Client: What is the target, and where is its site?

Consultant: It is an Lrp/AsnC family transcriptional regulator from Sphingomonadaceae, possibly just one domain. The site spans strands, loops and an adjoining helix, with nonpolar side chains bordered by charged ones.

Client: The target sequence is: MPELDDTDRRIINILALDGRASDVSLGEQIHLSSTAICRRRRNLEDSGIIKDYSANLDMKALGFGVKIFISIELQSHADTMMGEFEGAILQCPSVSFCALVSGDTYLVAVNVRSIEDYDAIYRKELSALPHISRIESNIMLREVANRKAAPIA

The starting 91-residue minibinder is: GRREVIKEAIAFLERHRISRHVRMQINYIKQFIAALEEMRERGDPEAAEEYREILRHLEIAFYLLLQQAKFEGLLSEEEVDEFFRRVLASR

Backbone model:
Amino acid sequence: MPELDDTDRRIINILALDGRASDVSLGEQIHLSSTAICRRRRNLEDSGIIKDYSANLDMKALGFGVKIFISIELQSHADTMMGEFEGAILQCPSVSFCALVSGDTYLVAVNVRSIEDYDAIYRKELSALPHISRIESNIMLREVANRKAAPIA
Amino acid sequence: GRREVIKEAIAFLERHRISRHVRMQINYIKQFIAALEEMRERGDPEAAEEYREILRHLEIAFYLLLQQAKFEGLLSEEEVDEFFRRVLASR
Repeated sequence: MPELDDTDRRIINILALDGRASDVSLGEQIHLSSTAICRRRRNLEDSGIIKDYSANLDMKALGFGVKIFISIELQSHADTMMGEFEGAILQCPSVSFCALVSGDTYLVAVNVRSIEDYDAIYRKELSALPHISRIESNIMLREVANRKAAPIA
Repeated sequence: GRREVIKEAIAFLERHRISRHVRMQINYIKQFIAALEEMRERGDPEAAEEYREILRHLEIAFYLLLQQAKFEGLLSEEEVDEFFRRVLASR
């Protein structure tokens, strides 16, 4: 893991909250020239500490007000079956989260706009998932928190 | 309206052999709706908006429960598709 100095950590923390912060603005906040900020920012990007930039979207305002949480068990947890399942679920654009957790279960989150949207997702994406032995689905009734990483020290 | 579609979906599922998980989900949804209806009747504007939102989404919830019952072997593909088409026709 590359070592980060205090200046790098401050850059990361500002960008985590304001990804559109300019090198000039960062320089004003951190008390460095914009040239020095630009070099540090590029190094963070090249090293992969800054992976990418994206907008945070209000999914409810875009009509994706329903989230479904699915617990999936496979018929077997042989490496081959897990690899095939994981490969298939990575091809599902509607899946926003998938994690293998203790108890040999995959936790999956799917965002949905309408019944017609879910029918299309089910037919095109979910029905093709291989090796499933058990599915249990829960509907999100209220989203209490959904946020990115906490600031780093 | 949507309340009638939801009542029909619940009745359909409860008339069939359904798993404990599906039955529990139906019961939680019924309790949640009832609590929101009570708060809305008392004039809570936040509950009124939450109530409208959950009604819009419950069609999706019941379609998901129908798919789960189909996966469990308790409903046929034809039964799920027929109910889905009926829900769309009632909108």

How do they meet?

Consultant: Mainly through the binder's third helix, flanked by its second and fourth. All structures and binding effects here are computed, with nothing measured.

Client: What about Ala61→Arg + Lys70→Leu?

Consultant: Binder Ala61 rests against target Ile139, while Lys70 grazes target Tyr122. This variant scores below the reference, our best design so far, currently the start. It has no reliable placement. A long, charged arginine may fit poorly beside isoleucine, though either mutation could be responsible.

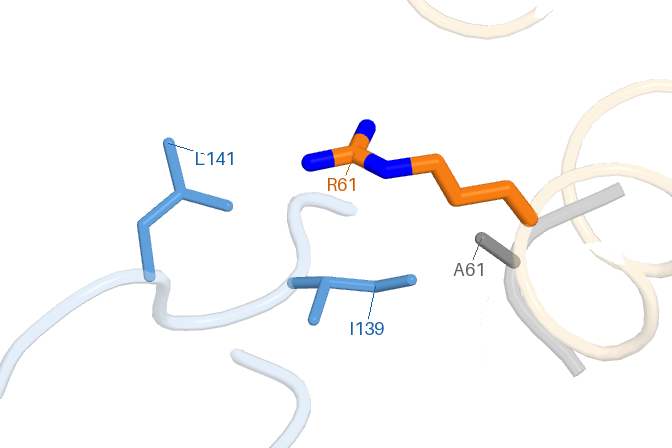
Ala61→Arg near target Ile139 and Leu141, with the old side chain gray, the new one orange and target residues blue. Throughout, dashed lines are the polar contacts of just the one model drawn; the description keeps to bonds found in a majority of the models.

Client: And Gln25→Asn + Phe71→Ser?

Consultant: Gln25 brushes target Ser137, Asn138 and Ile139; Phe71 lies across target residues Ile132 to Ile135. Predicted binding is essentially unchanged. Asn25 skims only Ser137, and Ser71 has no lasting contact, so the ring seems dispensable despite its broad footprint.

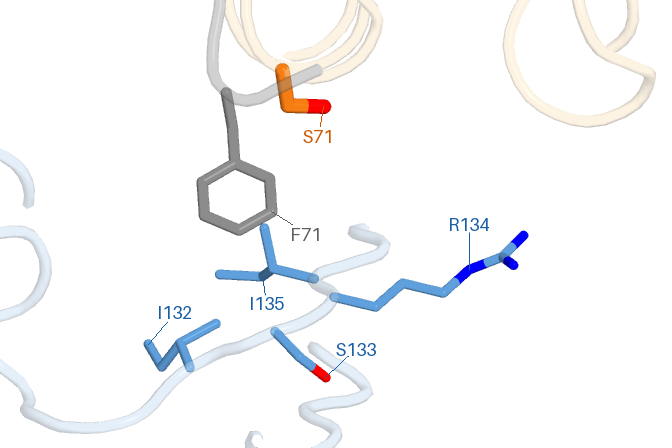
Phe71→Ser with target Ile132, Ser133, Arg134 and Ile135.

Client: How does Phe32→Trp + Phe71→Val fare?

Consultant: Phe32 leans on target Leu141, and Phe71 covers the stretch just described. The variant scores about level with the reference. Trp32 keeps Leu141, while Val71 just reaches Ile135. The larger ring at 32 finds no additional partner.

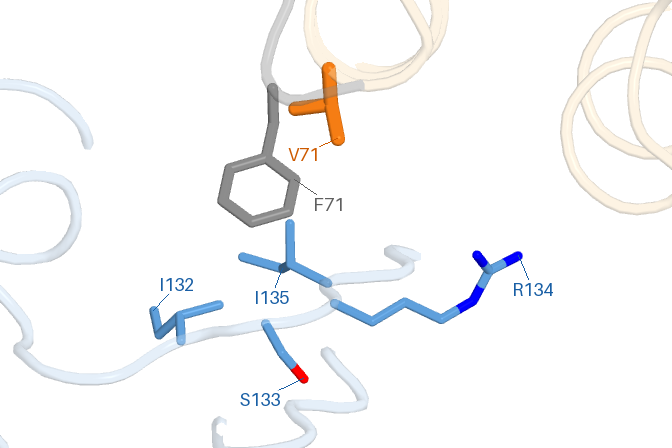
Phe71→Val beside target residues Ile132 to Ile135.

Client: What happens with Gln67→Tyr + Gln68→Phe?

Consultant: Gln67 sits against target Tyr122, and Gln68 hydrogen-bonds to the target backbone at Ile135 and Ser137. The modelled interface deteriorates, leaving no trustworthy arrangement. Two adjacent aromatic rings may be too bulky here.

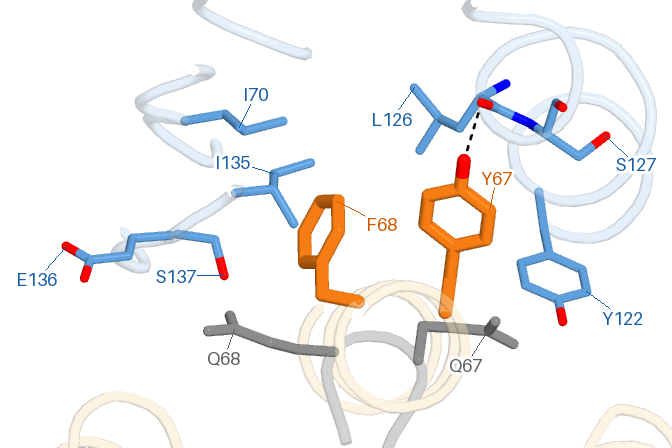
Gln67→Tyr + Gln68→Phe near target Tyr122, Ile135, Glu136 and Ser137.

Client: What about Ile60→Thr + Gln67→Lys?

Consultant: Ile60 nestles among target Val66, Val112, Ser114 and Ile115, with Gln67 against Tyr122. Predicted binding is reduced, and the binder's position becomes uncertain. Smaller, more polar threonine probably suits that greasy patch poorly, but the lysine may contribute.

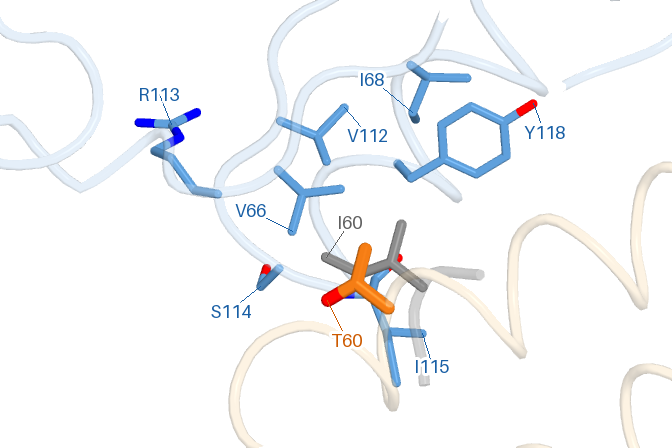
Ile60→Thr among target Val66, Val112, Ser114 and Ile115.

Client: And Gln68→Gly + Phe71→Met?

Consultant: Both original residues meet the target strand around Ile135, by backbone hydrogen bonds and ring contact respectively. The modelled interface holds about steady. Gly68 has no persistent partner, and Met71 lightly touches Ser133, Arg134 and Ile135. Those hydrogen bonds appear optional.

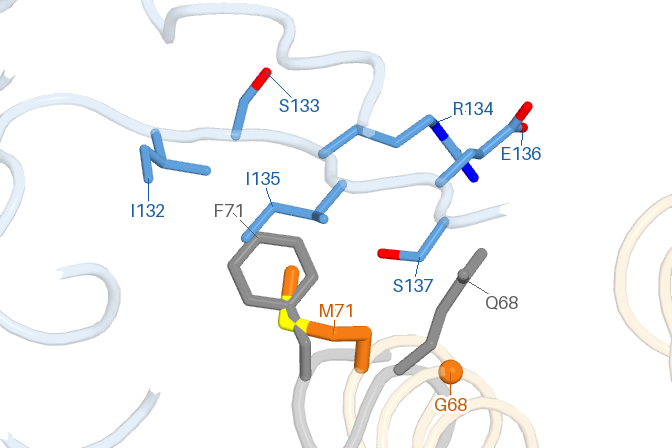
Gln68→Gly + Phe71→Met along target residues Ile132 to Ser137.

Client: What does Lys70→Glu do?

Consultant: Lys70 has only its glancing contact with target Tyr122. Reversing the charge leaves predicted binding about unchanged. Glu70 makes no sustained contact, suggesting a peripheral position.

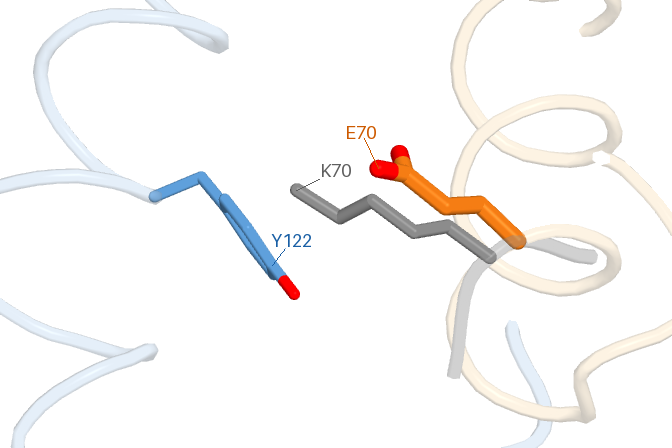
Lys70→Glu with target Tyr122.

Client: How about Leu64→His + Arg91→Val?

Consultant: Leu64 fits against target Ile68, Tyr118 and Ser137; Arg91 forms a salt bridge with target Glu116. The pair scores below the reference, with no dependable binding geometry. Polar histidine in a largely nonpolar hollow is a plausible cause, although the bridging arginine also goes.

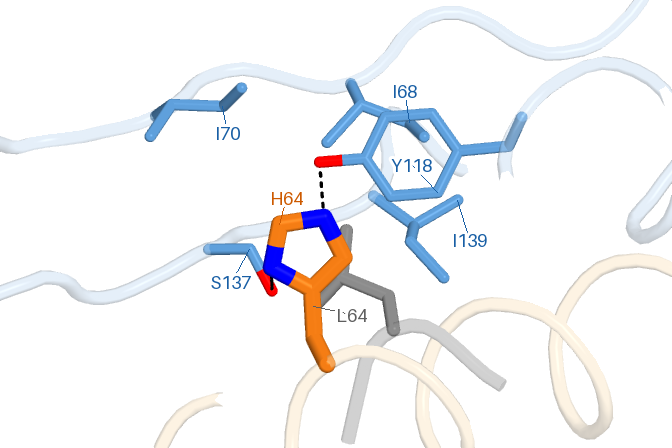
Leu64→His among target Ile68, Tyr118, Ser137 and Ile139.

Client: And Gln68→Lys?

Consultant: Gln68 supplies the hydrogen bonds to the target strand's backbone. Predicted binding stays about the same. Lys68 merely grazes Ile135, further evidence that those bonds contribute little overall.

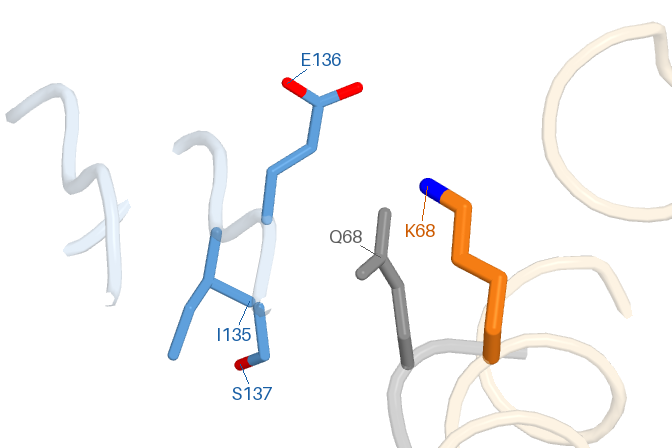
Gln68→Lys beside target Ile135, Glu136 and Ser137.

Client: What about Phe32→Asp + Arg91→Asn?

Consultant: Phe32 contacts target Leu141, and Arg91 pairs with target Glu116. The variant scores roughly even with the reference. Neither replacement keeps a steady contact. Since the salt bridge seems expendable, suspicion for the earlier Leu64→His + Arg91→Val result shifts toward histidine.

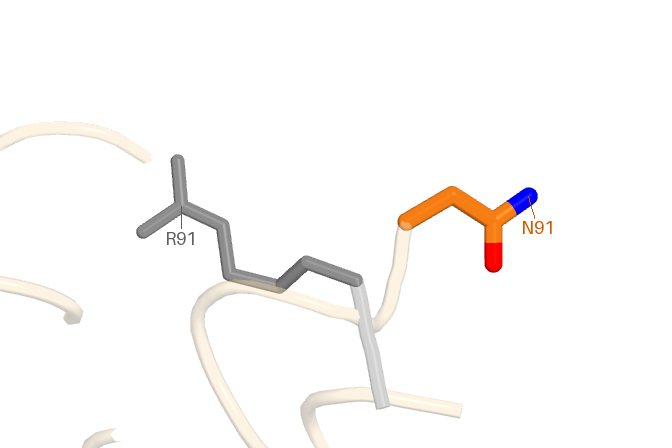
Arg91→Asn with the old binder overlaid on the new pose, and no target residue near enough to draw.

Client: How does His57→Tyr + Phe84→Lys fare?

Consultant: His57 lies against target Gly65 and Val66, and Phe84 against target Ile115 and Asp119. The modelled interface improves, and this becomes the reference. Tyr57 spans Val66 and Ile139, while Lys84 forms a salt bridge with Asp119. Binder Leu64 picks up Ile139 as Ala61 releases it, and binder Asp81 loses its bridge to target Arg123. Wider nonpolar coverage and charge pairing could both help; their shares are unknown.

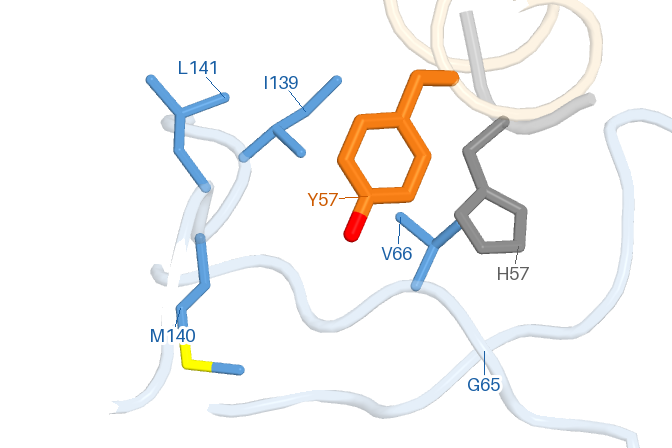
His57→Tyr near target Gly65, Val66, Ile139 and Leu141.

Client: And Met24→Phe + Phe71→Leu?

Consultant: Met24 skims target Asn138, and Phe71 still covers Ile132 to Ile135. This scores below the new reference. Phe24 finds no steady partner, Leu71 only brushes Ile135, and binder Gln68 loses its bond to that residue. Similar losses were tolerated earlier, so the contacts leave this drop unexplained.

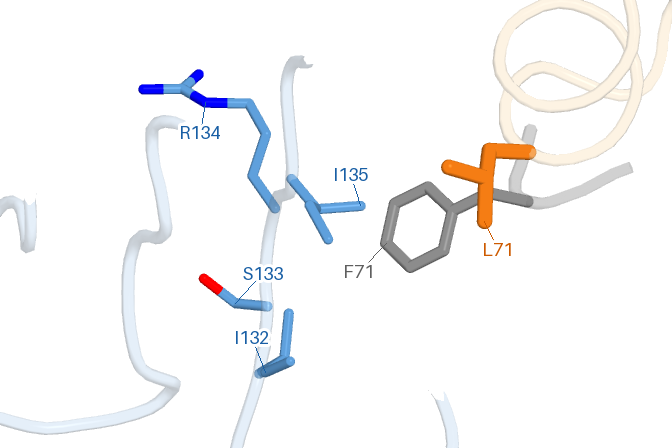
Phe71→Leu with target residues Ile132 to Ile135.

Client: What does Val87→Phe do?

Consultant: Val87, in the fourth helix, has no consistent target contact. Predicted binding is improved, so the mutation joins the reference. Phe87 reaches target Ile115, probably burying nonpolar surface that valine is too short to cover. The gain comes despite binder Arg91 losing its salt bridge.

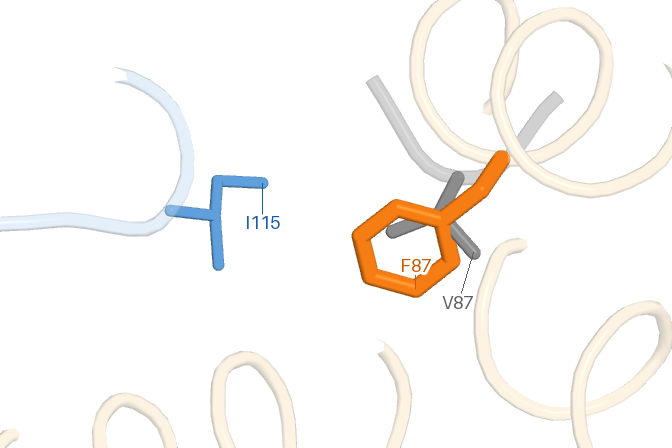
Val87→Phe with target Ile115.

Client: What about Arg56→Asn + Gln67→Leu?

Consultant: In the current reference, Arg56 rests on target Val66, and Gln67 on target Tyr118 and Tyr122. The variant scores above it, and both mutations carry forward. Asn56 hydrogen-bonds to the backbone of target Arg113, and Leu67 retains Tyr122. Binder Glu59 also gains contact with Ile115, and Tyr63 a hydrogen bond to Asp119. A short amide may suit the exposed backbone, and leucine the aromatic ring, but neither mutation is isolated.

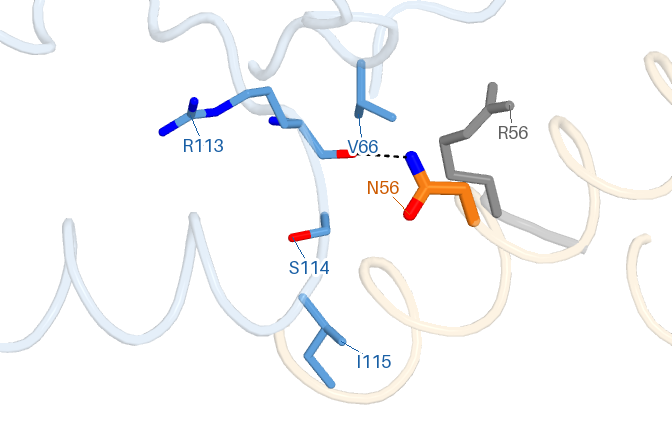
Arg56→Asn near target Val66, Arg113, Ser114 and Ile115.

Client: And His21→Phe + Phe71→Arg?

Consultant: His21 touches target Glu136 and hydrogen-bonds to the backbone of Ser137; Phe71 retains its usual contacts. Predicted binding is reduced. Phe21 meets Glu136 and Asn138, while Arg71 contacts Ile132 and Ile135 and bonds to Ile132's backbone. Binder Tyr57 loses target Ile139 and Leu141. That loss, or phenylalanine's inability to replace histidine's hydrogen bond, may explain the decline.

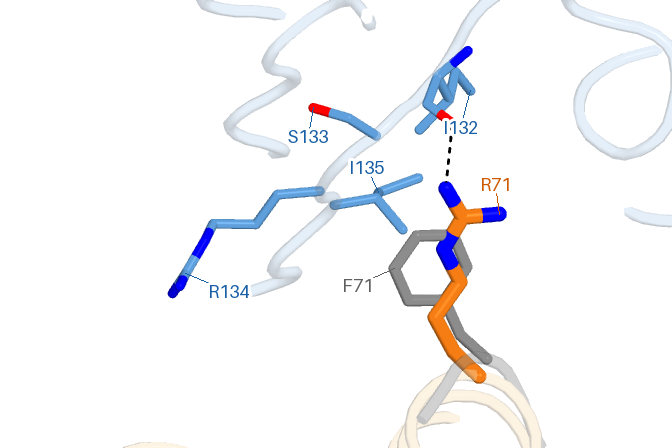
Phe71→Arg alongside target residues Ile132 to Ile135.

Client: Which design is best overall?

Consultant: The one carrying Arg56→Asn + His57→Tyr + Gln67→Leu + Phe84→Lys + Val87→Phe. It scores far above the start, with a confidently predicted interface.

Its sequence is: GRREVIKEAIAFLERHRISRHVRMQINYIKQFIAALEEMRERGDPEAAEEYREILNYLEIAFYLLLLQAKFEGLLSEEEVDEFKRRFLASR

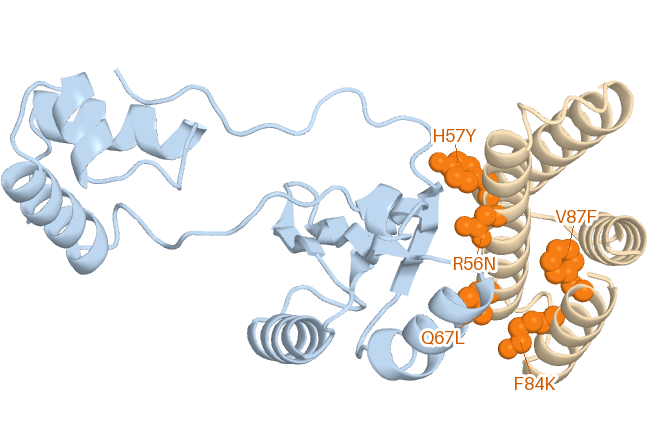
The final complex, with the target pale blue, the binder pale orange and side chains that differ from the start as orange spheres.

Client: What does this target want from a binder?

Consultant: The predictions favor a nonpolar center: binder Ile60 against target Val66, Leu64 against Ile68 and Tyr118, and Tyr63 against Ile115 and Tyr118. The clearest single gain is an aromatic at 87 reaching Ile115. With evidence only from paired mutations, they also favor tyrosine at 57 over Val66 and Ile139, leucine at 67 on Tyr122, asparagine at 56 by Arg113's backbone, and lysine at 84 opposite Asp119.

Binder positions 32, 68, 70 and 91 tolerate some substitutions, as does 71, although phenylalanine remains the safer choice there. The predictions caution against polar residues at 60 or 64, arginine at 61, aromatics at both 67 and 68, and removing His21's hydrogen bond, though each warning rests on a double mutation.